A minibinder against a Lactobacillus SLAP domain-containing protein

The target is a SLAP domain-containing protein from Lactobacillus, possibly a single domain of it.

Target sequence: VMHNTYVYDQNGALKNGEYFAGQSIGTYGTKIIDGKKYYSLGDNSFVKANNVSGIKRRLTHNAYLYNAKGKRANRKVLKKHKSVVTYGGSVKIHGKRFYIVGKNRYIKKANF

Starting binder sequence: MIEKYREAAAAFLAEHEDMSKEQARRIIERNKKGVTEEEAREIFSNPDLDPEEKSREFIRRLIQQ

Predicted structure:
């Protein structure tokens, strides 16, 4: 799991349960619910695939890679229009929103 | 009343789970009896929680019904 995730039933309704980034989970297949991909955990339990395998988003601006402390992780600059895999929804770091793009790697949401 | 608390939770859920606000609102409303107005007021008046933590606690109680 790359991003914290809630658990859903086969109809996309919330169930009791939550998984956290860094936890390993076993999955048994996929299902499309409301046009979005989910992974099955068995026992009528599903997690959004976005939180596990991510989705591809295209940059609209050049972007830096940041770490969890909100500091640049390296000097790499990702060019606008490049596609990047992001995991889950945005997370807040020092009042700004970022997407997770890798282990301890974030890109500002504003660049997408 | 409780409507503003539900809207705050829906905004959080939409952003957290990368879904539309409309879908998040529908999910929250599907479970609306899981959190009372008194419980919502208790959560949102808690000075130890920031706005995001308040929404997260609202959802936690919603799913534990």
């Amino acid at each position: 799991v790359m991003h914290n995730t809630y658990v859903y039933d086969q109809n996309g309704a919330l169930k009791n349960g939550e998984y956290f980034a860094g936890q390993s989970i076993g999955t048994y297949g996929t299902k499309i619910i409301d046009g979005k991909k989910y992974y099955s955990l068995g026992d009528n339990s599903f997690v959004k695939a976005n939180n596990v395998s991510g989705i591809k988003r295209r940059l609209t601006h050049n972007a830096y890679l940041y770490n969890a402390k909100g500091k640049r992780a390296n000097r790499k600059v990702l060019k606008k229009h490049k596609s990047v895999v992001t995991y889950g929804g945005s997370v807040k770091i020092h009042g700004k929103r970022f997407y997770i793009v890798g282990k301890n790697r974030y890109i500002k949401k504003a660049n997408f | 009343m409780i409507e503003k608390y539900r809207e705050a939770a829906a905004a959080f859920l939409a952003e957290h789970e990368d879904m539309s606000k409309e879908q998040a609102r529908r999910i929250i409303e599907r479970n609306k009896k899981g959190v009372t107005e008194e419980e919502a007021r208790e959560i949102f008046s808690n000075p130890d929680l920031d706005p995001e933590e308040k929404s997260r606690e609202f959802i936690r109680r919603l799913i534990q019904q």

Every structure here is computed, and every statement about binding is drawn from those predictions rather than from measurement.

The first variant, E15K+E17Q+I59A, ranks lower than the starting design, which serves as the initial reference. In that design, binder E15 in helix 1 hydrogen-bonds to target S90, rests against target R97 and forms a salt bridge with target K109. Binder E17 lies on target Y6 and Y8 and hydrogen-bonds to Y8 and N51, while binder I59 in helix 4 also meets Y6. The variant has no reliable modelled pose. A lysine facing basic residues, a lost charge and a shortened hydrophobic side chain could each contribute, but their effects cannot be separated.

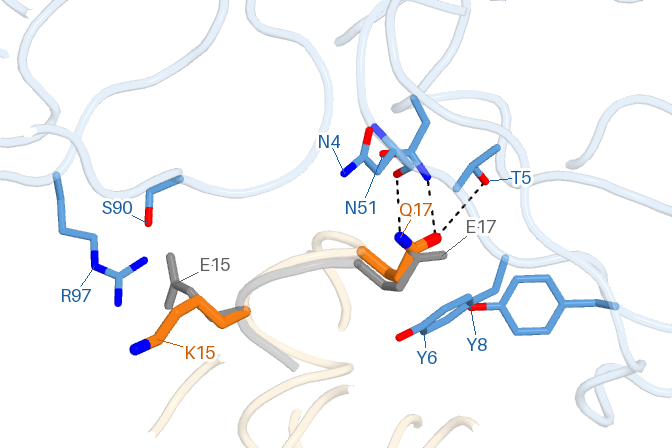
E17Q and E15K near target Y6, Y8, N51, S90 and R97, with old side chains in gray, new ones in orange and target residues in blue. Each close-up shows one of several predicted models, with close polar atoms joined by dashes; the discussion ignores those that don't recur across predictions.

I27V, in helix 2, leaves predicted affinity about the same. Valine is one carbon smaller than isoleucine and still packs against target L14. Nearby, binder R30 gains a salt bridge with target D34 and binder N31 a hydrogen bond to the backbone of target L14, without moving the ranking. Either branched side chain seems adequate here, and the reference stays as it is.

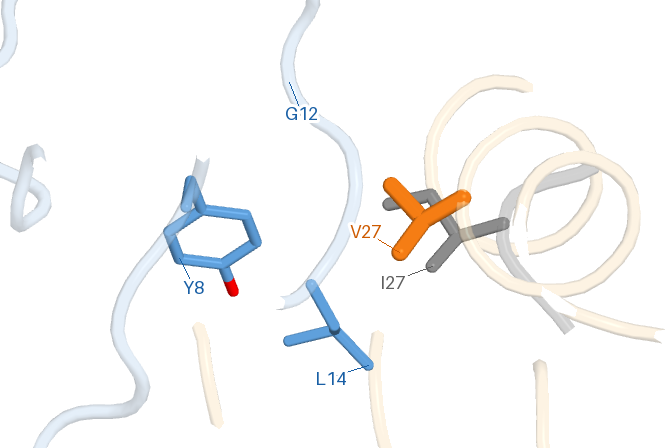
I27V beside target Y8, G12 and L14.

Q64E also ranks level with the reference and is not kept. This position in the binder's C-terminal loop only grazes target N16, whether as glutamine or as glutamate, so the added charge appears to have little to act on.

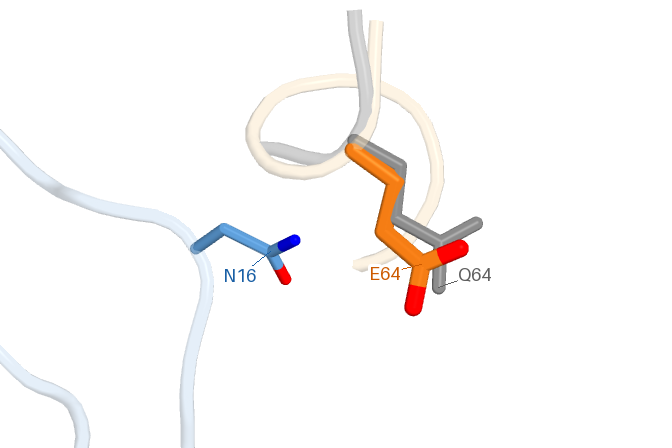
Q64E beside target N16.

With H16V, the modelled interaction gets stronger. The histidine in binder helix 1 lies against target H3 and Y6 and makes a backbone-to-backbone hydrogen bond with target G89. Valine gives up that side-chain packing but preserves the G89 bond, and its backbone now also hydrogen-bonds to target H3. A compact, nonpolar side chain may let the main chain settle better against the target. This variant becomes the reference.

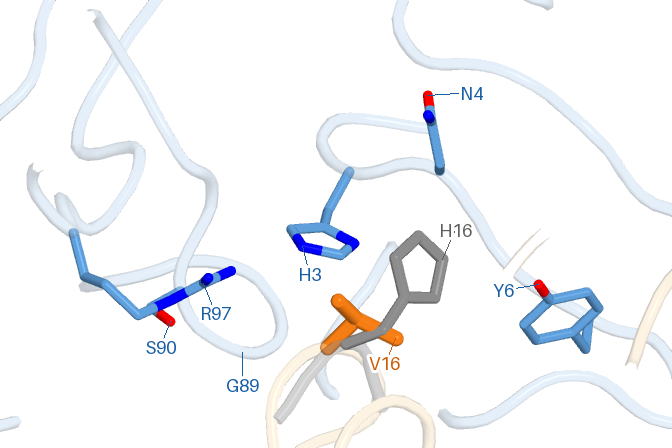
H16V among target H3, Y6, G89, S90 and R97.

E15Y+Q23Y brings a large predicted loss. In the reference, binder E15 hydrogen-bonds to target S90 and pairs with both R97 and K109 of the target, and binder Q23 in helix 2 hydrogen-bonds to target D34. With the two tyrosines, the complex cannot be modelled with confidence. Tyrosine cannot form the glutamate's salt bridges, and either ring may be too bulky for its site, but neither replacement can be blamed individually.

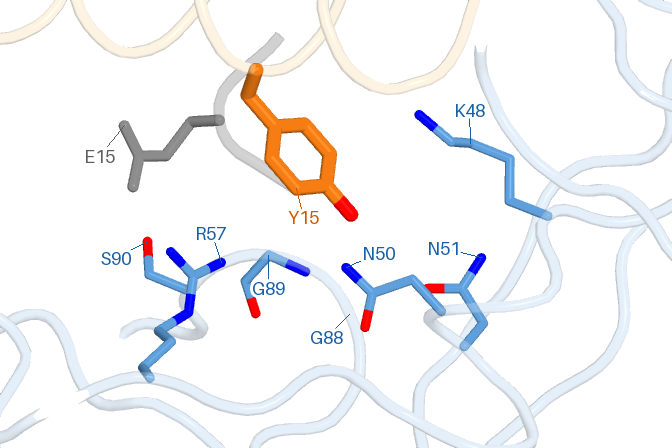
E15Y, with the variant laid onto the earlier design's pose, near target K48, N50, R57, G89 and S90.

For I63M, in helix 4, the prediction is essentially unchanged. Isoleucine packs against target Y6, L14 and N16. The longer, more flexible methionine keeps Y6 and N16, trades L14 for target G17, and adds a backbone-to-backbone hydrogen bond with N16. Elsewhere, binder Q23 loses its bond to target D34. The gains and losses seem to cancel, and the reference retains isoleucine.

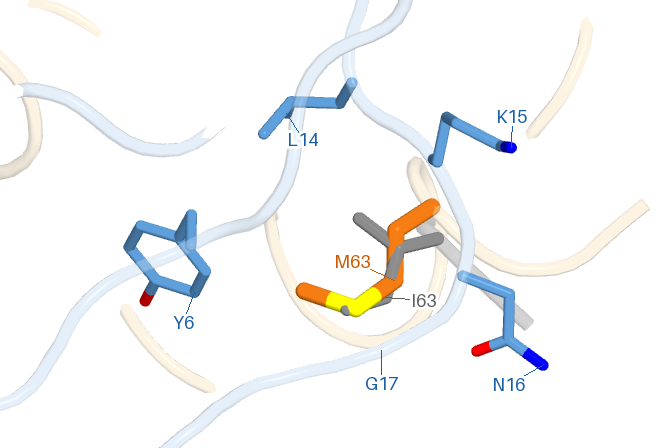
I63M beside target Y6, L14, K15, N16 and G17.

Predicted affinity decreases with E52R. The glutamate, in binder helix 4, lies against target K92 and forms a salt bridge with target R97. Arginine puts a positive charge in front of these basic residues, and no dependable pose emerges. Repulsion in place of attraction is the likely cause, and the glutamate stays.

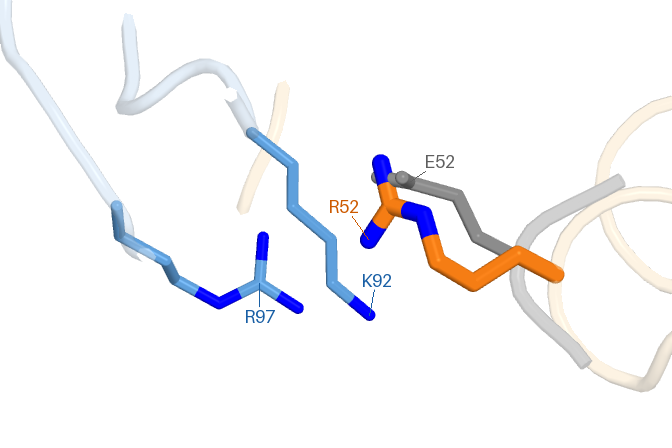
E52R facing target K92 and R97.

The combination I27V+K33P+I63M comes out ahead in the prediction. Binder V27 now touches target Y8 as well as L14. Binder M63 packs against target Y6, L14 and K15, and its contact with target N16 becomes a backbone-to-backbone hydrogen bond. Binder N31 settles against target A13 and L14 and bonds to the L14 backbone, while binder Q23 loses its bond to target D34.

Position 33 lies in a binder loop and makes no lasting contact as either lysine or proline, although proline could stiffen that loop. I27V and I63M are each neutral alone, so the gain may come from the proline or from the replacements acting together. All three pass into the new reference.

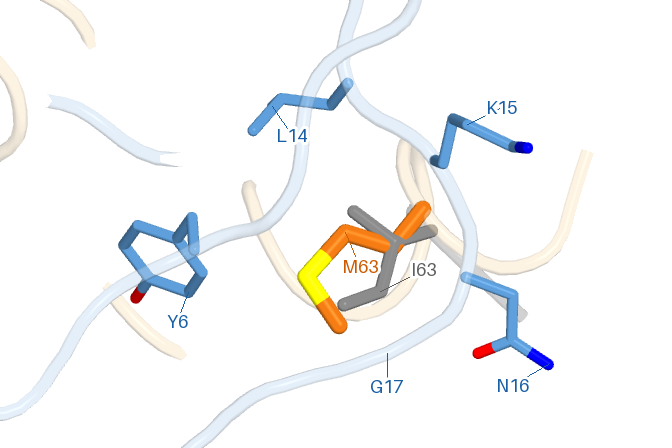
I63M, one of this variant's replacements, beside target Y6, L14, K15, N16 and G17.

N31T produces neither a predicted gain nor a loss. In the loop after binder helix 2, threonine preserves the asparagine's hydrogen bond to the backbone of target L14 and its packing on that residue, but leaves target A13. Binder E52 gains a salt bridge with target K92, while binder I59 and M63 lose touch with L14. A hydroxyl seems able to stand in for the amide, but the reference is unchanged.

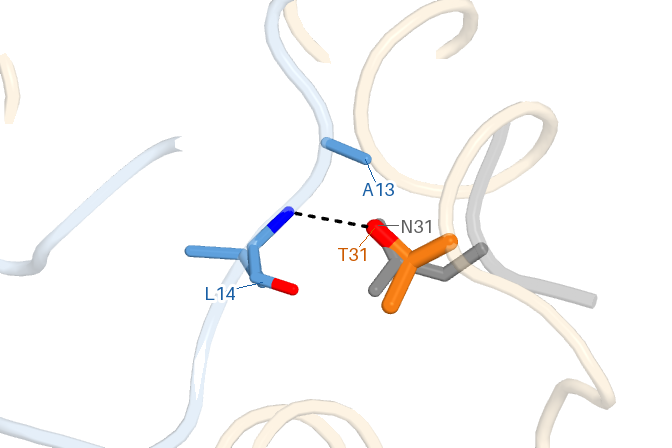
N31T beside target A13 and L14.

E17K+V27Y+E52Q ranks far lower. In the reference, binder E17 lies on target Y6 and Y8, hydrogen-bonds to Y8 and N51, and bonds through its backbone to target K48. Binder V27 packs on target Y8 and L14, and binder E52 pairs with target R97. The variant cannot be placed reliably on the target. It reverses one charge, removes another and puts a large ring where a small side chain fits, and any of these could account for the loss.

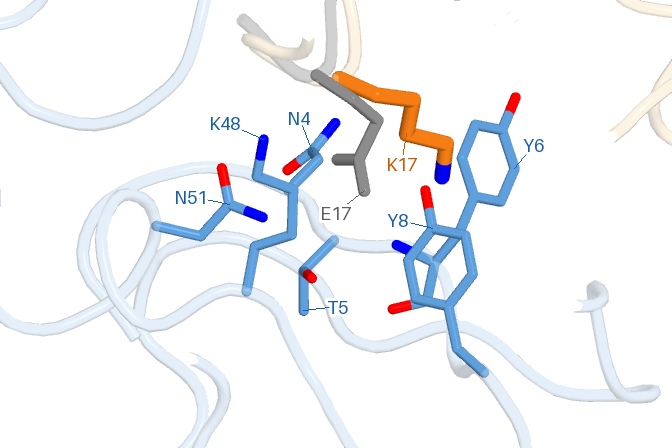
E17K, with the variant laid onto the earlier design's pose, near target Y6, Y8, K48 and N51.

M1S yields a predicted gain. Neither methionine nor serine at the binder's N-terminus has a steady contact with the target. The only interface change is at binder M63, which gains packing on target N16 and loses it on L14. The contacts do not explain the result, but the serine is carried forward into the reference.

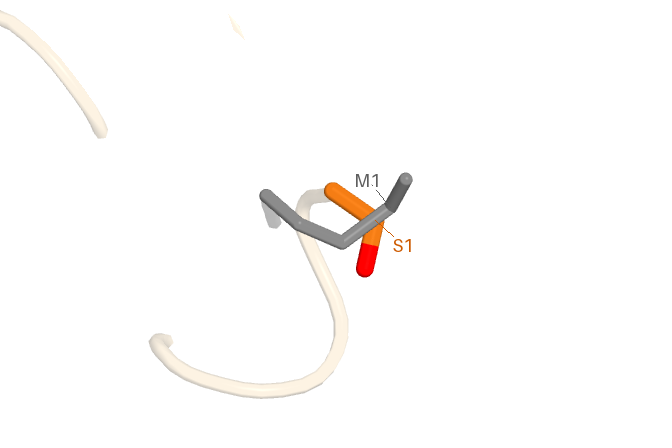
M1S, with no target residue close enough to be drawn.

With E17H, the modelled interaction gets weaker. Histidine keeps the glutamate's packing on target Y6 but loses the packing on Y8, the hydrogen bonds to Y8 and N51, and the backbone bond to K48. Binder E15 also stops packing on target S90, and new contacts from binder D18 to target G88 and from binder Q23 to target Y38 do not make up the difference. This single replacement suggests that the site needs the reach and hydrogen-bond acceptors of glutamate, which is retained.

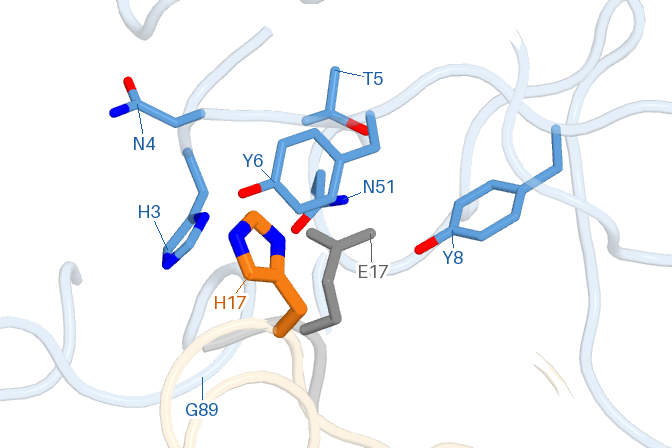
E17H near target H3, Y6, Y8, N51 and G89.

R30K ranks about the same as the reference. The arginine in binder helix 2 hydrogen-bonds to the backbone of target N11, lies against N11 and A13, and forms a salt bridge with target D34. Lysine preserves the hydrogen bond and the A13 contact, but not the N11 packing or the salt bridge. That ion pair therefore seems to add little, and the replacement is not adopted.

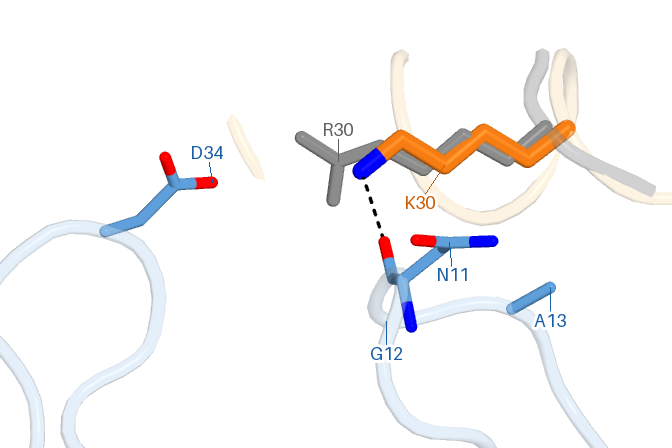
R30K near target N11, G12, A13 and D34.

Predicted affinity decreases sharply with V16N. Asparagine keeps the valine's backbone-to-backbone hydrogen bond with target G89, but its neighbours suffer: binder E15 loses packing on target S90, and binder E17 on target Y8. Binder R26 also loses a salt bridge with target D34, although binder F12 gains contact with target Y6. Since valine outranks both histidine and asparagine, a small nonpolar side chain probably seats this stretch of helix 1 better than a polar one.

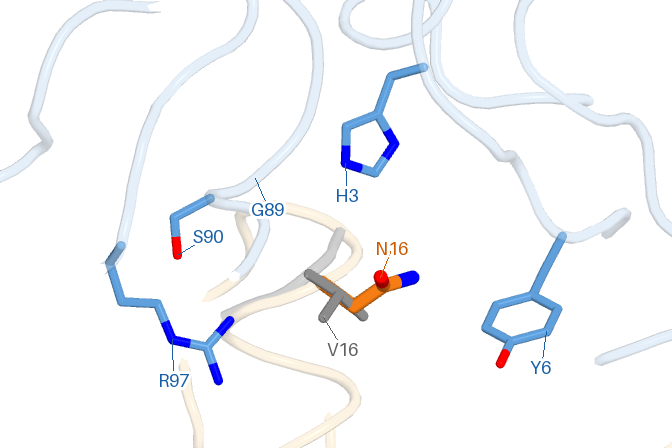
V16N among target H3, Y6, G89, S90 and R97.

R56N falls far behind in the prediction. The arginine in binder helix 4 only brushes target Y6, whereas asparagine hydrogen-bonds to it. Further away, binder Q23 and R26 lose their links to target D34 and binder V27 leaves target Y8, while binder R60 gains a salt bridge with target E18. These shifts do not clearly explain so large a loss. Asparagine is less favourable in a helix than arginine and may disturb helix 4, so a new hydrogen bond need not mean a better design.

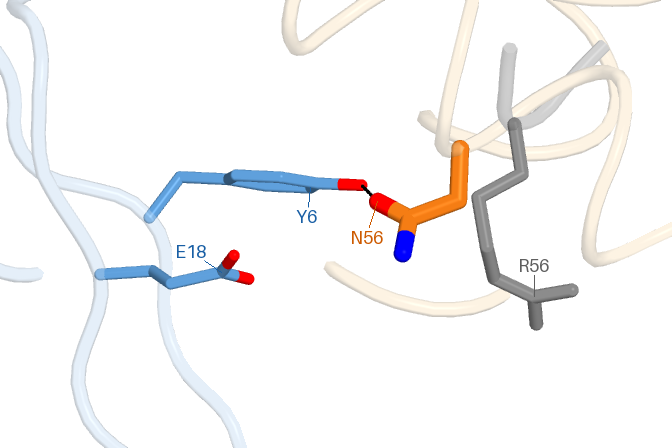
R56N near target Y6 and E18.

E15D+M63Q gives a predicted loss. Aspartate at binder position 15 keeps the backbone bond with target S90 and the salt bridge with target K109, but the shorter side chain loses the other hydrogen bond to S90 and the packing on S90 and R97. Glutamine at binder position 63 retains the contact with target Y6 and the backbone bond with N16, moves its packing from N16 to K15, and adds hydrogen bonds to the backbone of target K15 and G17. Shorter reach at one site or greater polarity at the other could be responsible, and neither replacement is kept.

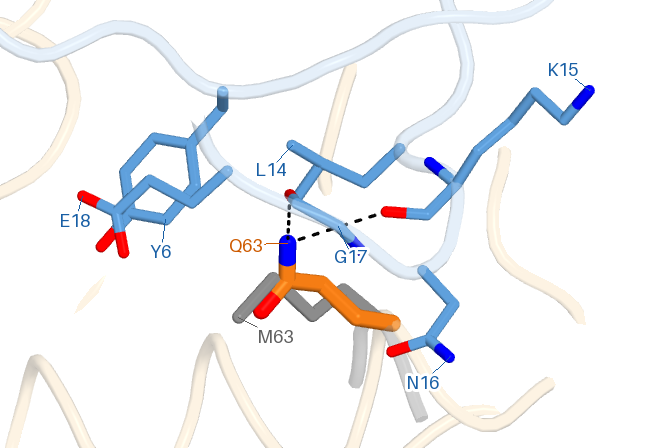
M63Q near target Y6, L14, K15, N16, G17 and E18.

The modelled interaction gets much weaker with L62F. Leucine and phenylalanine at this position in binder helix 4 both make only glancing contact with target L14, so the visible changes lie around them. Binder I59 leaves target L14, binder M63 gains packing on target K15 but loses its backbone bond with N16, and binder R26 loses its salt bridge with target D34. The rigid aromatic ring may displace the end of the helix.

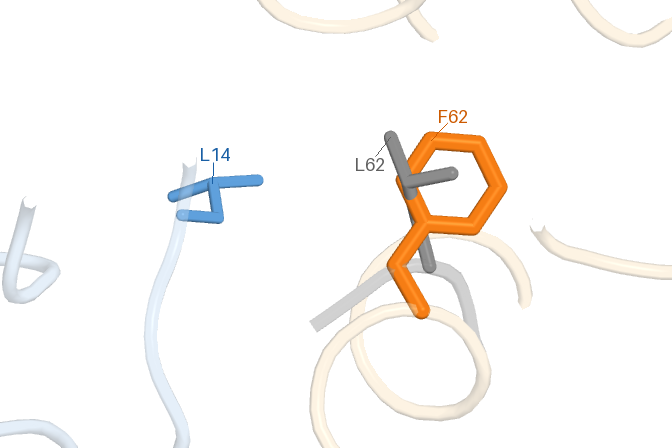
L62F beside target L14.

With N31T+L62Q, predicted affinity increases. Binder T31 again holds the backbone of target L14 and packs on that residue, giving up target A13. Binder Q62 makes no steady contact with the target at all. Binder M63 regains target L14 as binder I59 leaves it, binder Q23 shifts its hydrogen bond from the backbone of target D34 to the side chain, and binder R26 loses its salt bridge there.

N31T alone is neutral in an earlier reference, which points toward the glutamine or the pairing, but L62Q is not tested by itself. A flexible polar side chain may suit this marginal position better than a ring or a branched hydrocarbon. Both replacements enter the reference.

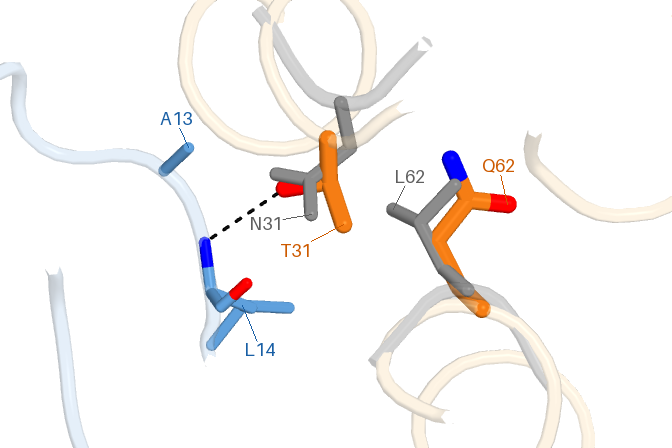
N31T and L62Q near target A13 and L14.

Q64N leaves the ranking where it is. Asparagine turns the glutamine's faint contact with target N16 into a hydrogen bond, and binder E17 gains a bond to the backbone of target Y6. A polar contact at the presumably mobile, solvent-exposed end of the binder seems to be worth little, and the glutamine stays.

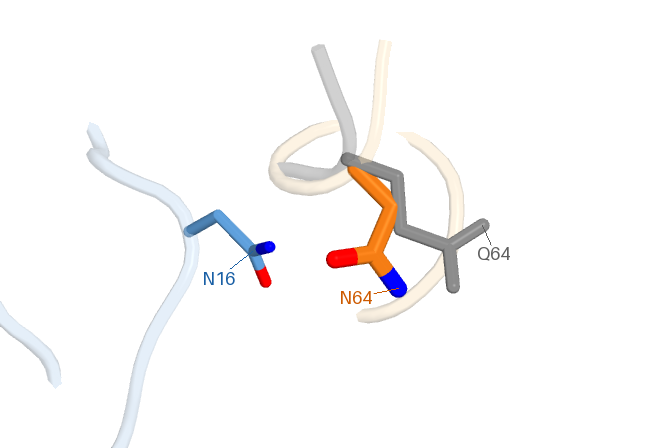
Q64N beside target N16.

The best design overall is therefore the reference carrying M1S+H16V+I27V+N31T+K33P+L62Q+I63M. It ranks far higher than the starting design, and its interface is predicted with confidence.

Final binder sequence: SIEKYREAAAAFLAEVEDMSKEQARRVIERTKPGVTEEEAREIFSNPDLDPEEKSREFIRRQMQQ

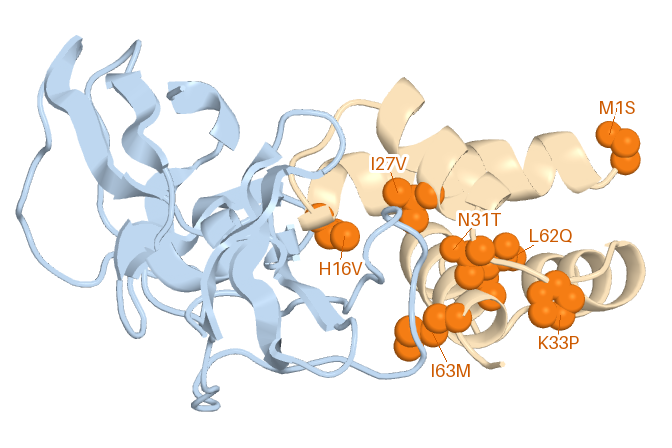
The whole final complex, with the target in pale blue, the binder in pale orange and the side chains that differ from the start as orange spheres.

The predictions favor a binder that presents acidic side chains to this target's basic and polar surface. Binder E15 engages target S90, R97 and K109, binder E17 engages target Y6, Y8 and N51, and binder E52 faces target K92 and R97. Single replacements support glutamate at 17 and 52, while the evidence at 15 comes only from combinations. Binder D18, never varied, bonds to target K48, N50 and R57. At binder position 16, valine is preferred, with its backbone bonded to target G89.

The predictions also favor moderately sized hydrophobic side chains around target Y6, Y8 and L14, supplied by binder L13, V27, I59 and M63. Along the neighbouring target backbone, arginine or lysine at binder position 30 can bond to N11, and asparagine or threonine at 31 to L14. Binder position 64 tolerates each polar residue tried, and the best design has glutamine at 62. The models disfavor a positive charge at binder position 52, histidine at 17, asparagine at 16 or 56, and phenylalanine at 62, and they give little reward for extra hydrogen bonds at the edge of the interface.